Designing a minibinder against a bacterial CULT domain-containing protein

Target sequence: MDIIFEDCGFRFFPFRAFQVSDEKKLTSLKKKAAKKEEDEPEKEKAIRCGQCGSRITTAGDRMDMNGQHRHVFNNPAGYIFEIGCFGRAEGCASRGTPTMEFTWFAGFAWRFAMCGKCNAHLGWHYISSGGSSFYGLILDHLIEEE

Starting binder sequence: MKRDFVSNVSDLIFLQMKRYYGDSGLKFLLSLDEEEMREIIREKVKEFRRRYGGSGSSPEKDEEYIELIADELIKIIKEDIKNQ

Modelled complex:
């Protein structure tokens, strides 16, 4: 294990005298690898279109905007949307030219995001002038795997 | 900007109308007298805007936007039928 491979990212500290190896025991390394895998099953859970079941995004794609993942917005007609923010939504197809008109997220233009398979309206694709983007997806239109 | 908003909303409404009414329903709509057709379209625009309001909805400009969306939607429907 500790031959000289390249824990380069880690090595800047590991085997110098400043880092005693016992605490890095294999338990640490194993935990490092496991931690980096990163993959907790929860994060891979699919989030699907409520109309047709197509995979839209995953739990690991959740992100925060303005400090929170979930946002509740009203429109003037009285409809309440609770949306979740996602960094990627591969199952969505975005439609239209982004517009700043009446955006809920300052600095981000929007266009409609639809299910790529059945065309159900799932939310909005938000794009900033700097190129960052995210999806605000209507949670009531999605099915989250448990 | 206003044009993009109108286009985005008109496209969404068109897709929903096509799903609900099919090509036959849209052709029938275009066969009506112009005034009758426009009134039906205007009412559908109002209905879908309330249902799909979404990001960017603004009631204080409703009437102007309803007419703009209706004009665009009629154009989209005519083009869709023409290309069949």
């Amino acid at each position: 294990m500790d031959i000289i491979f390249e824990d380069c990212g880690f090595r800047f500290f590991p085997f110098r005298a400043f880092q005693v190896s016992d605490e890095k025991k294999l338990t640490s390394l194993k935990k490092k690898a496991a931690k980096k895998e990163e993959d907790e099953p929860e994060k891979e859970k699919a989030i699907r279109c409520g109309q047709c079941g197509s995979r839209i995004t995953t739990a690991g794609d959740r992100m925060d905007m303005n400090g929170q993942h979930r946002h509740v917005f009203n429109n003037p007609a009285g409809y309440i949307f609770e949306i979740g923010c996602f960094g990627r939504a591969e199952g969505c197809a975005s439609r239209g030219t982004p517009t700043m008109e009446f955006t809920w997220f300052a600095g981000f233009a929007w266009r409609f995001a639809m299910c790529g398979k059945c065309n159900a309206h799932l939310g909005w694709h938000y794009i900033s002038s700097g190129g960052s983007s995210f999806y605000g997806l209507i949670l009531d239109h999605l099915i989250e795997e448990e | 900007m206003k044009r993009d908003f109108v286009s985005n909303v008109s496209d969404l409404i068109f897709l929903q109308m096509k799903r609900y009414y099919g090509d036959s329903g849209l052709k029938f709509l275009l066969s009506l007298d112009e005034e009758e057709m426009r009134e039906i379209i205007r009412e559908k625009v109002k209905e879908f805007r309330r249902r799909y309001g979404g990001s960017g909805s603004s009631p204080e400009k409703d009437e102007e936007y309803i007419e703009l969306i209706a004009d665009e939607l009629i154009k989209i429907i005519k083009e869709d039928i023409k290309n069949q």

All structures and binding outcomes described here are computed predictions, not measurements.

Is the Phe5Arg/Leu12Phe variant predicted to bind more tightly or more loosely than the starting design?

Result: More loosely. Both substitutions lie in the binder's first helix. Neither design settles into a reliable placement on the target, so contacts cannot explain the difference. The starting design remains the current lead.

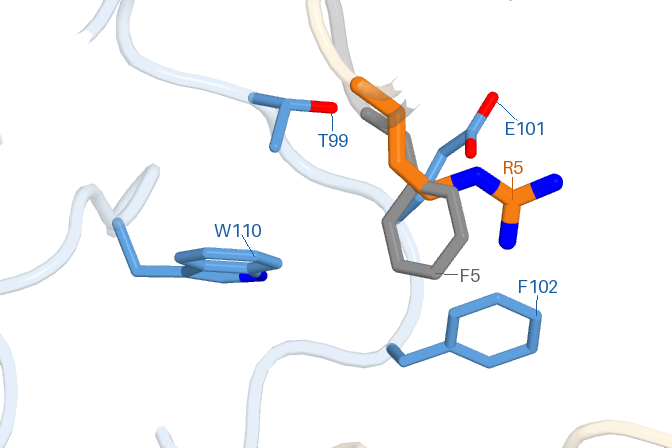
Binder substitution Phe5Arg near target Thr99, Glu101, Phe102 and Trp110, with the old side chain gray, the new one orange and target residues blue. Only one of the repeated predictions is pictured each time, with dashes for its possible hydrogen bonds; the discussion ignores those that don't recur across predictions.

Does Gly25Pro/Phe28Lys hurt predicted binding?

Result: No, it helps, and the variant becomes the current lead. The binder now adopts a credible pose, with Pro25 against target Phe5 and Lys28 against target Ile4. Proline may steady the second helix, and lysine offers a greasy stem with a water-friendly tip, but their contributions cannot be separated.

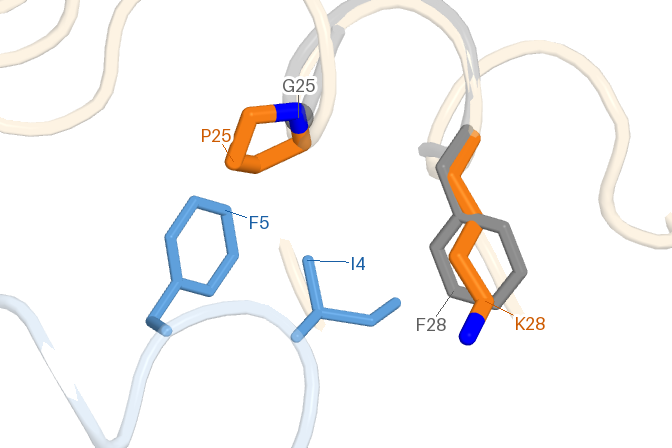
Gly25Pro/Phe28Lys beside target Ile4 and Phe5, with the old binder laid onto the new pose.

Could Asn8Ser/Ser57Ala boost binding?

Result: No, predicted binding falls sharply, and the pair is discarded. In the current lead, first-helix Asn8 rests on target Gly96 and Phe112 and hydrogen bonds to the backbone of target Thr97, while loop residue Ser57 touches target Phe102. The variant has no dependable pose. Serine may be too short to replace the asparagine, though either substitution could be responsible.

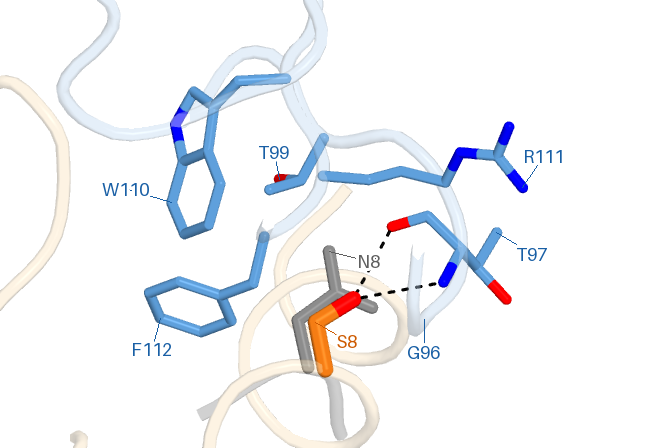
Asn8Ser with target Gly96, Thr97, Trp110 and Phe112.

How does Ile40Leu/Tyr65Ala change affinity?

Result: It probably lowers it, so the current lead stands. In the third helix, Leu40 meets target Phe5 just as isoleucine does. In the fourth, Ala65 gives up the tyrosine's hydrogen bond to target Glu101 and its packing against target Phe102. Binder Ser55 and Ser57 also leave Phe102, making this uncovered patch the likelier cause.

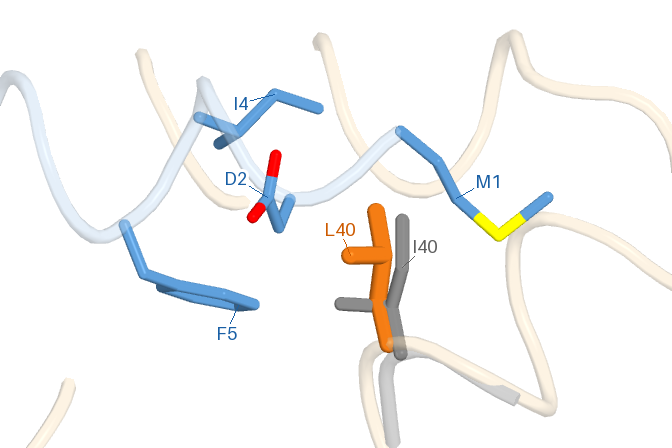
Ile40Leu with target Met1, Asp2, Ile4 and Phe5.

Is Met1Tyr/Tyr20Met expected to bind more tightly or more loosely than the current lead?

Result: More loosely, and it is set aside. The binder's first residue goes from grazing target Thr99 and Glu101 to making a backbone hydrogen bond with Thr99 and leaning on target Met100. First-helix position 20 trades a faint touch on target Phe12 for packing against Phe13. Binder Ser55 and Ser57 stop packing against target Phe102, which may offset these gains.

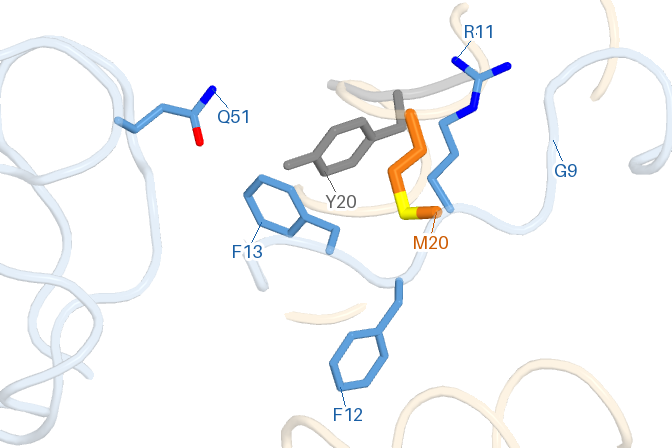
Tyr20Met with target Arg11, Phe12 and Phe13.

Does Arg50Pro/Gly54Pro hurt predicted binding?

Result: No, it helps, and both prolines are carried forward. Third-helix Pro50 keeps the arginine's contacts with target Ala77 and Tyr79 and adds a backbone hydrogen bond to target Asn75. In the following loop, Gly54 only brushes target Trp104 and Trp124, whereas Pro54 nestles among those rings, Phe102 and Trp110. Proline stacks well against aromatic faces and stiffens a loop, a plausible benefit, although neither substitution is tested alone.

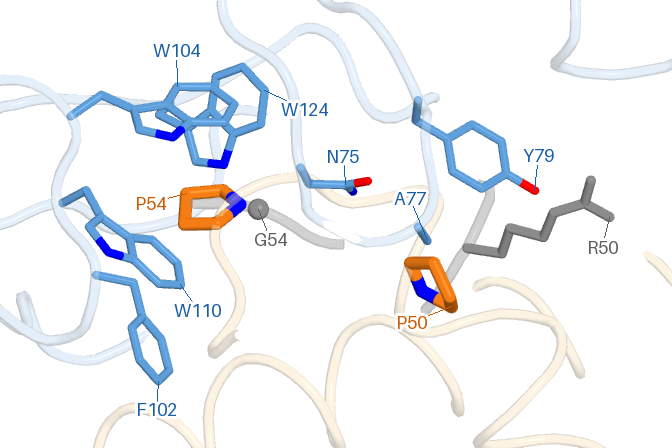
Arg50Pro/Gly54Pro with target Asn75, Tyr79, Phe102, Trp104, Trp110 and Trp124.

Could Tyr52Leu/Ser57Ala boost binding?

Result: No, predicted binding stays about level, and the current lead is kept. Third-helix Leu52 retains the tyrosine's contact with target Phe112 but not with His121. Ala57, like the serine, only skims the target. Tolerating alanine here points toward Asn8Ser as the cause of the earlier collapse, though the surrounding binder has since changed.

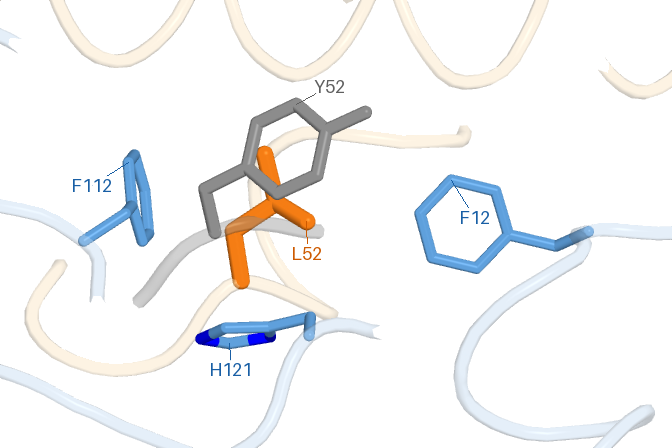
Tyr52Leu with target Phe12, Phe112 and His121.

How does Phe5Tyr change affinity?

Result: It probably raises it, and the variant takes over as the current lead. Binder Tyr5 preserves the phenylalanine's packing against target Glu101, Phe102 and Trp110 and also reaches Thr99. A ring with a polar tip seems to suit this partly aromatic, partly polar site. Elsewhere, binder Tyr21 gains target Phe5 and Cys8, and binder Phe48 gains target Phe13.

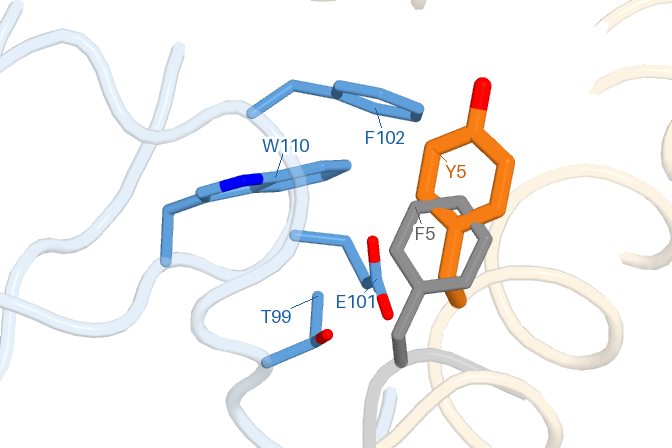
Phe5Tyr with target Thr99, Glu101, Phe102 and Trp110.

Is Tyr20Arg predicted to bind more tightly or more loosely than the current lead?

Result: Neither; it binds about as well in the model and is not adopted. Tyr20 lies against target Pro14, while arginine lies against target Cys8 and Phe12. Its long stem can also cover nonpolar surface, so the exchange may be roughly even.

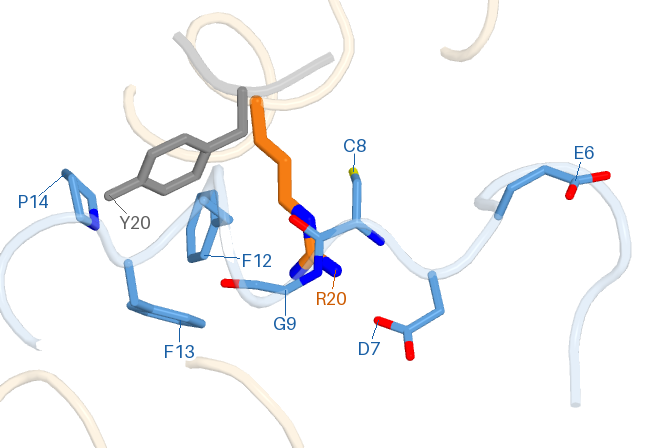
Tyr20Arg with target Cys8, Phe12 and Pro14.

Does Tyr5His hurt predicted binding?

Result: Yes, so tyrosine stays. Histidine still meets target Glu101, Phe102 and Trp110 but no longer reaches Thr99, and the salt bridge from binder Lys44 to target Asp2 disappears. The smaller, more polar ring probably fills this site less well.

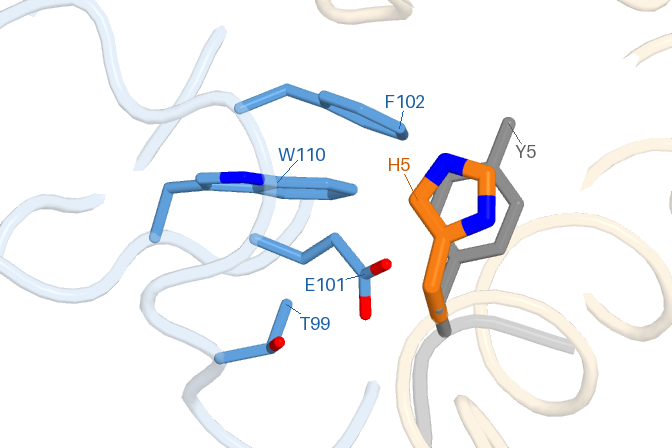
Tyr5His with target Thr99, Glu101, Phe102 and Trp110.

Could Arg51Leu/Tyr65Lys boost binding?

Result: No, predicted binding drops steeply, and neither substitution is kept. Third-helix Arg51 lies against target Phe13 and Tyr79 and hydrogen bonds to the latter; leucine contacts target Phe15 and Phe18 instead. Lys65 still touches target Phe102 but lacks the tyrosine's hydrogen bond to Glu101, despite its complementary charge. Losing these polar anchors together may explain the size of the drop.

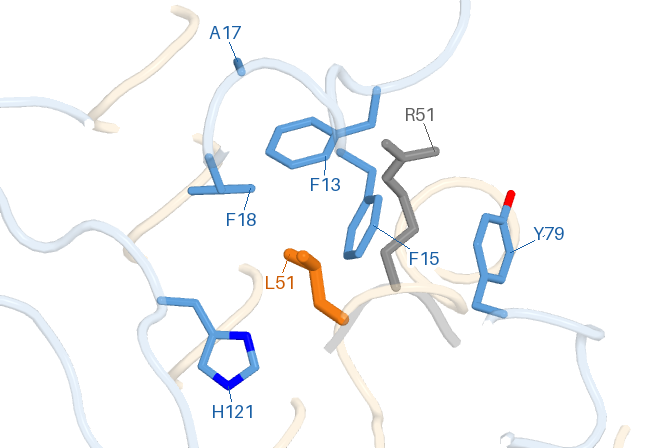
Arg51Leu with target Phe13, Phe15, Phe18 and Tyr79.

How does Leu29His change affinity?

Result: It probably lowers it, and leucine is retained. Second-helix Leu29 only grazes target Ile4 and Phe5. Histidine sits more firmly on Ile4, but binder Pro25 loses target Phe5 and binder Leu32 loses Ile4. A polar ring may unsettle its neighbors on this greasy patch.

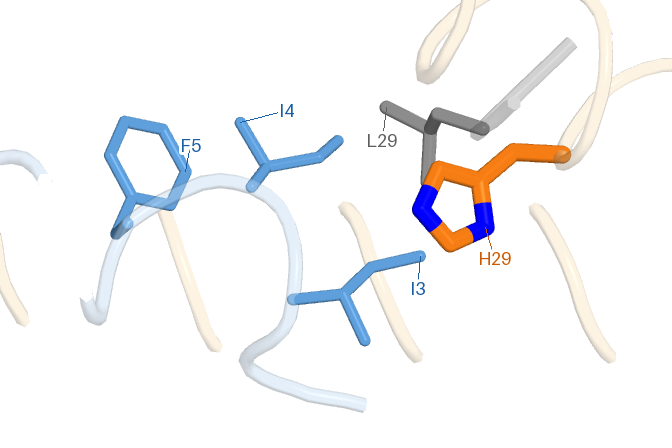
Leu29His with target Ile3, Ile4 and Phe5.

Is Tyr5Ser/Arg51Trp expected to bind more tightly or more loosely than the current lead?

Result: Much more loosely, so it is dropped. Binder Ser5 gains a hydrogen bond to target Glu101 and still touches Trp110, but loses Thr99 and Phe102. Trp51 lies against target Phe13 and His121, abandoning Tyr79, and neighboring binder Tyr52 loses target Phe112 and His121. Both the missing ring at position 5 and the bulk at 51 could contribute.

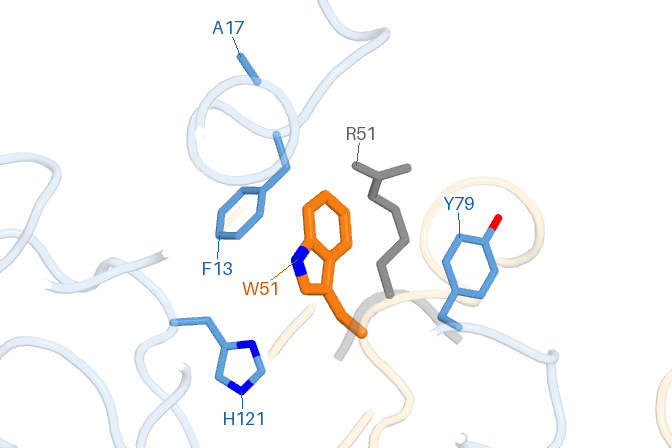
Arg51Trp with target Phe13, Tyr79 and His121.

Does Asp4Ser/Ser57Gly hurt predicted binding?

Result: Yes, and the current lead is unchanged. First-helix Ser4 touches target Thr97 as the aspartate does. Gly57 gives up the serine's contact with target Pro76 and only brushes Phe102. Glycine may loosen the loop, but these small contact changes do not clearly explain the loss.

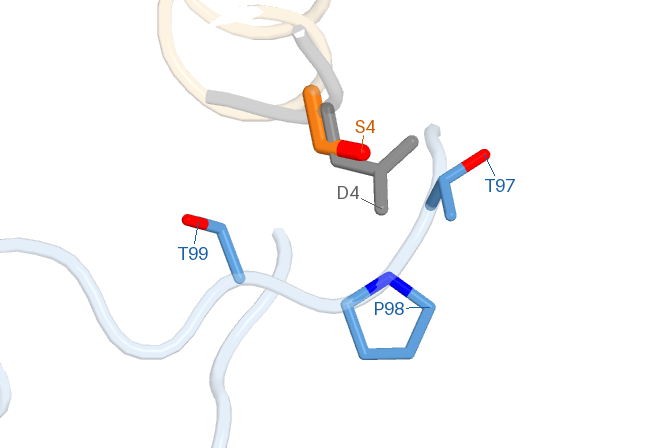
Asp4Ser with target Thr97, Pro98 and Thr99.

Could Met1Ser/Tyr52Leu boost binding?

Result: Yes, it likely does, and the pair enters the current lead. Ser1 keeps the backbone hydrogen bond to target Thr99. Leu52 keeps both the packing against target Phe112 and a backbone hydrogen bond to Trp124, while losing His121. The contacts offer no evident reason for the gain. Tyr52Leu is neutral in its earlier pairing, so Ser1 or the changed background may matter.

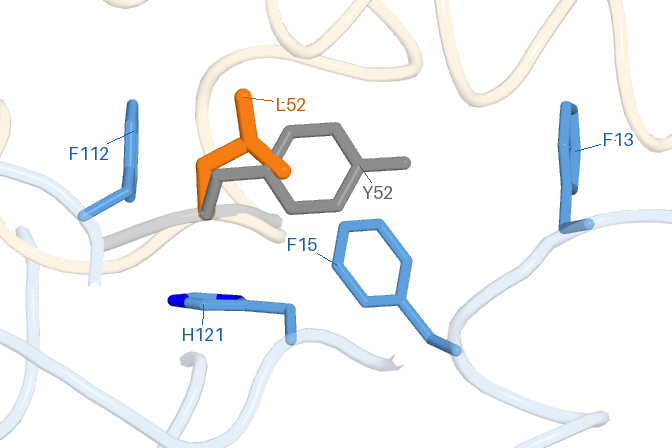
Tyr52Leu with target Phe13, Phe15, Phe112 and His121.

How does Tyr20Arg change affinity in this new lead?

Result: It probably leaves it about unchanged, and tyrosine stays. Here Tyr20 contacts target Phe12, Pro14 and Ala17 and hydrogen bonds to the Ala17 backbone, whereas arginine rests on target Phe10. That such different contacts give similar predictions suggests this target loop is loosely defined in the models.

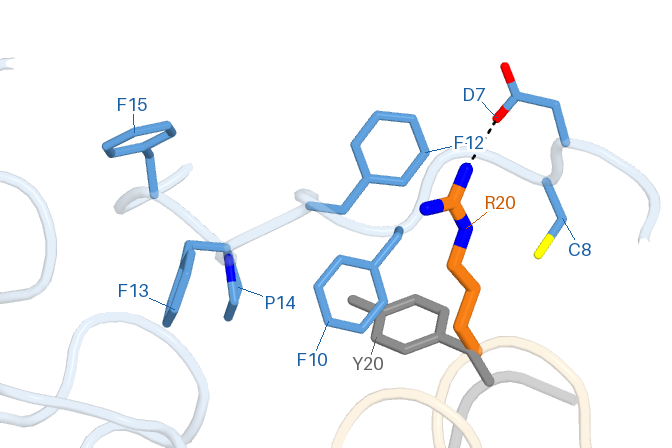
Tyr20Arg with target Phe10, Phe12 and Pro14.

Is Asn8Trp/Ile40Arg predicted to bind more tightly or more loosely than the current lead?

Result: Far more loosely, and the variant is rejected. Trp8 preserves the asparagine's contacts and adds target Arg95, but Arg95 loses its salt bridge to binder Asp11 and its packing with binder Leu15. Arg40 exchanges nonpolar contact with target Met1 and Phe5 for a salt bridge to target Asp2. Crowding at position 8, lost hydrophobic packing at 40, or both may outweigh the new contacts.

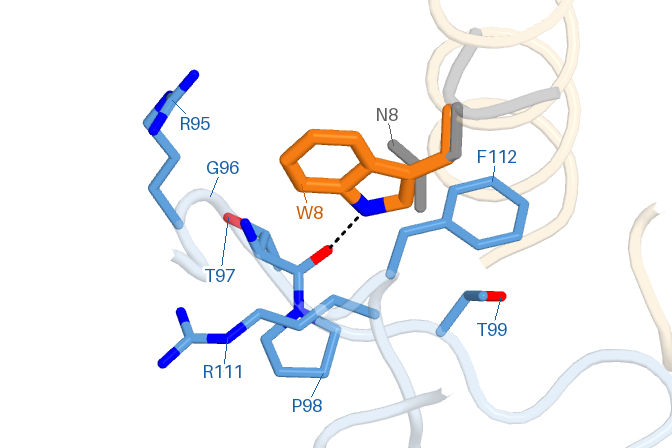
Asn8Trp with target Arg95, Gly96, Thr97 and Phe112.

Does Ser55Met hurt predicted binding?

Result: No, it helps, and methionine is kept. Loop residue Ser55 makes only glancing contact with target Asn75, Pro76 and Phe102, while Met55 settles against Asn75 and Pro76. Its longer, flexible, nonpolar side chain probably covers surface that serine leaves exposed.

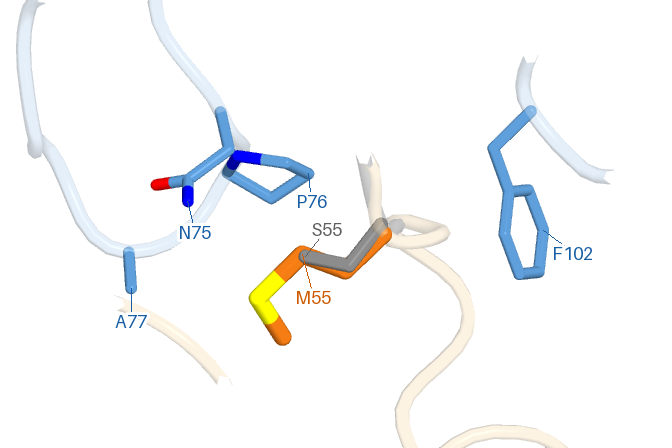
Ser55Met with target Asn75, Pro76, Ala77 and Phe102.

The best design overall carries Met1Ser/Phe5Tyr/Gly25Pro/Phe28Lys/Arg50Pro/Tyr52Leu/Gly54Pro/Ser55Met. It is predicted to bind far better than the start, with a confidently modelled interface.

Final binder sequence: SKRDYVSNVSDLIFLQMKRYYGDSPLKKLLSLDEEEMREIIREKVKEFRPRLGPMGSSPEKDEEYIELIADELIKIIKEDIKNQ

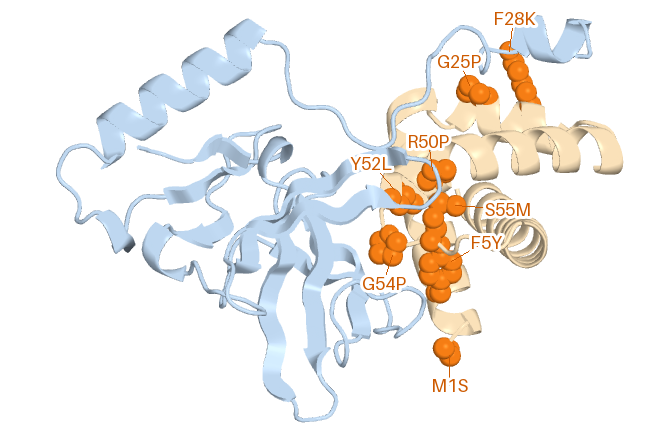
The whole final complex, with the target pale blue, the binder pale orange and side chains that differ from the start as orange spheres.

What does this target want from a binder? The predictions favor rings against its aromatic cluster of Phe102, Trp104, Trp110 and Trp124. Binder Pro54 sits within it, with Tyr5 and Tyr65 alongside, the latter hydrogen bonding to target Glu101. At position 5, tyrosine outperforms both phenylalanine and histidine. Nearby, the models favor methionine at 55 against target Asn75 and Pro76, and the improved designs carry Pro50 against target Ala77 and Tyr79.

Binder Val9, Leu12 and Leu52 supply nonpolar cover for target Phe112. Around them, the favored designs keep specific polar links: binder Asn8 to the target Thr97 backbone, Asp11 to target Arg95, and Arg51 to target Tyr79. Binder Pro25, Leu29 and Ile40 meet the target's phenylalanine-rich N-terminal stretch, where nonpolar side chains seem to suit, although the exact partners shift between models. Position 20 accepts tyrosine or arginine.

The predictions argue against histidine at binder positions 5 and 29. They also disfavor variants that replace Asn8, Arg51 or Tyr65, shrink position 5 to serine, or put a charge at 40, though that evidence comes from paired substitutions. A new hydrogen bond or salt bridge does not ensure better predicted binding when established contacts are lost along the way.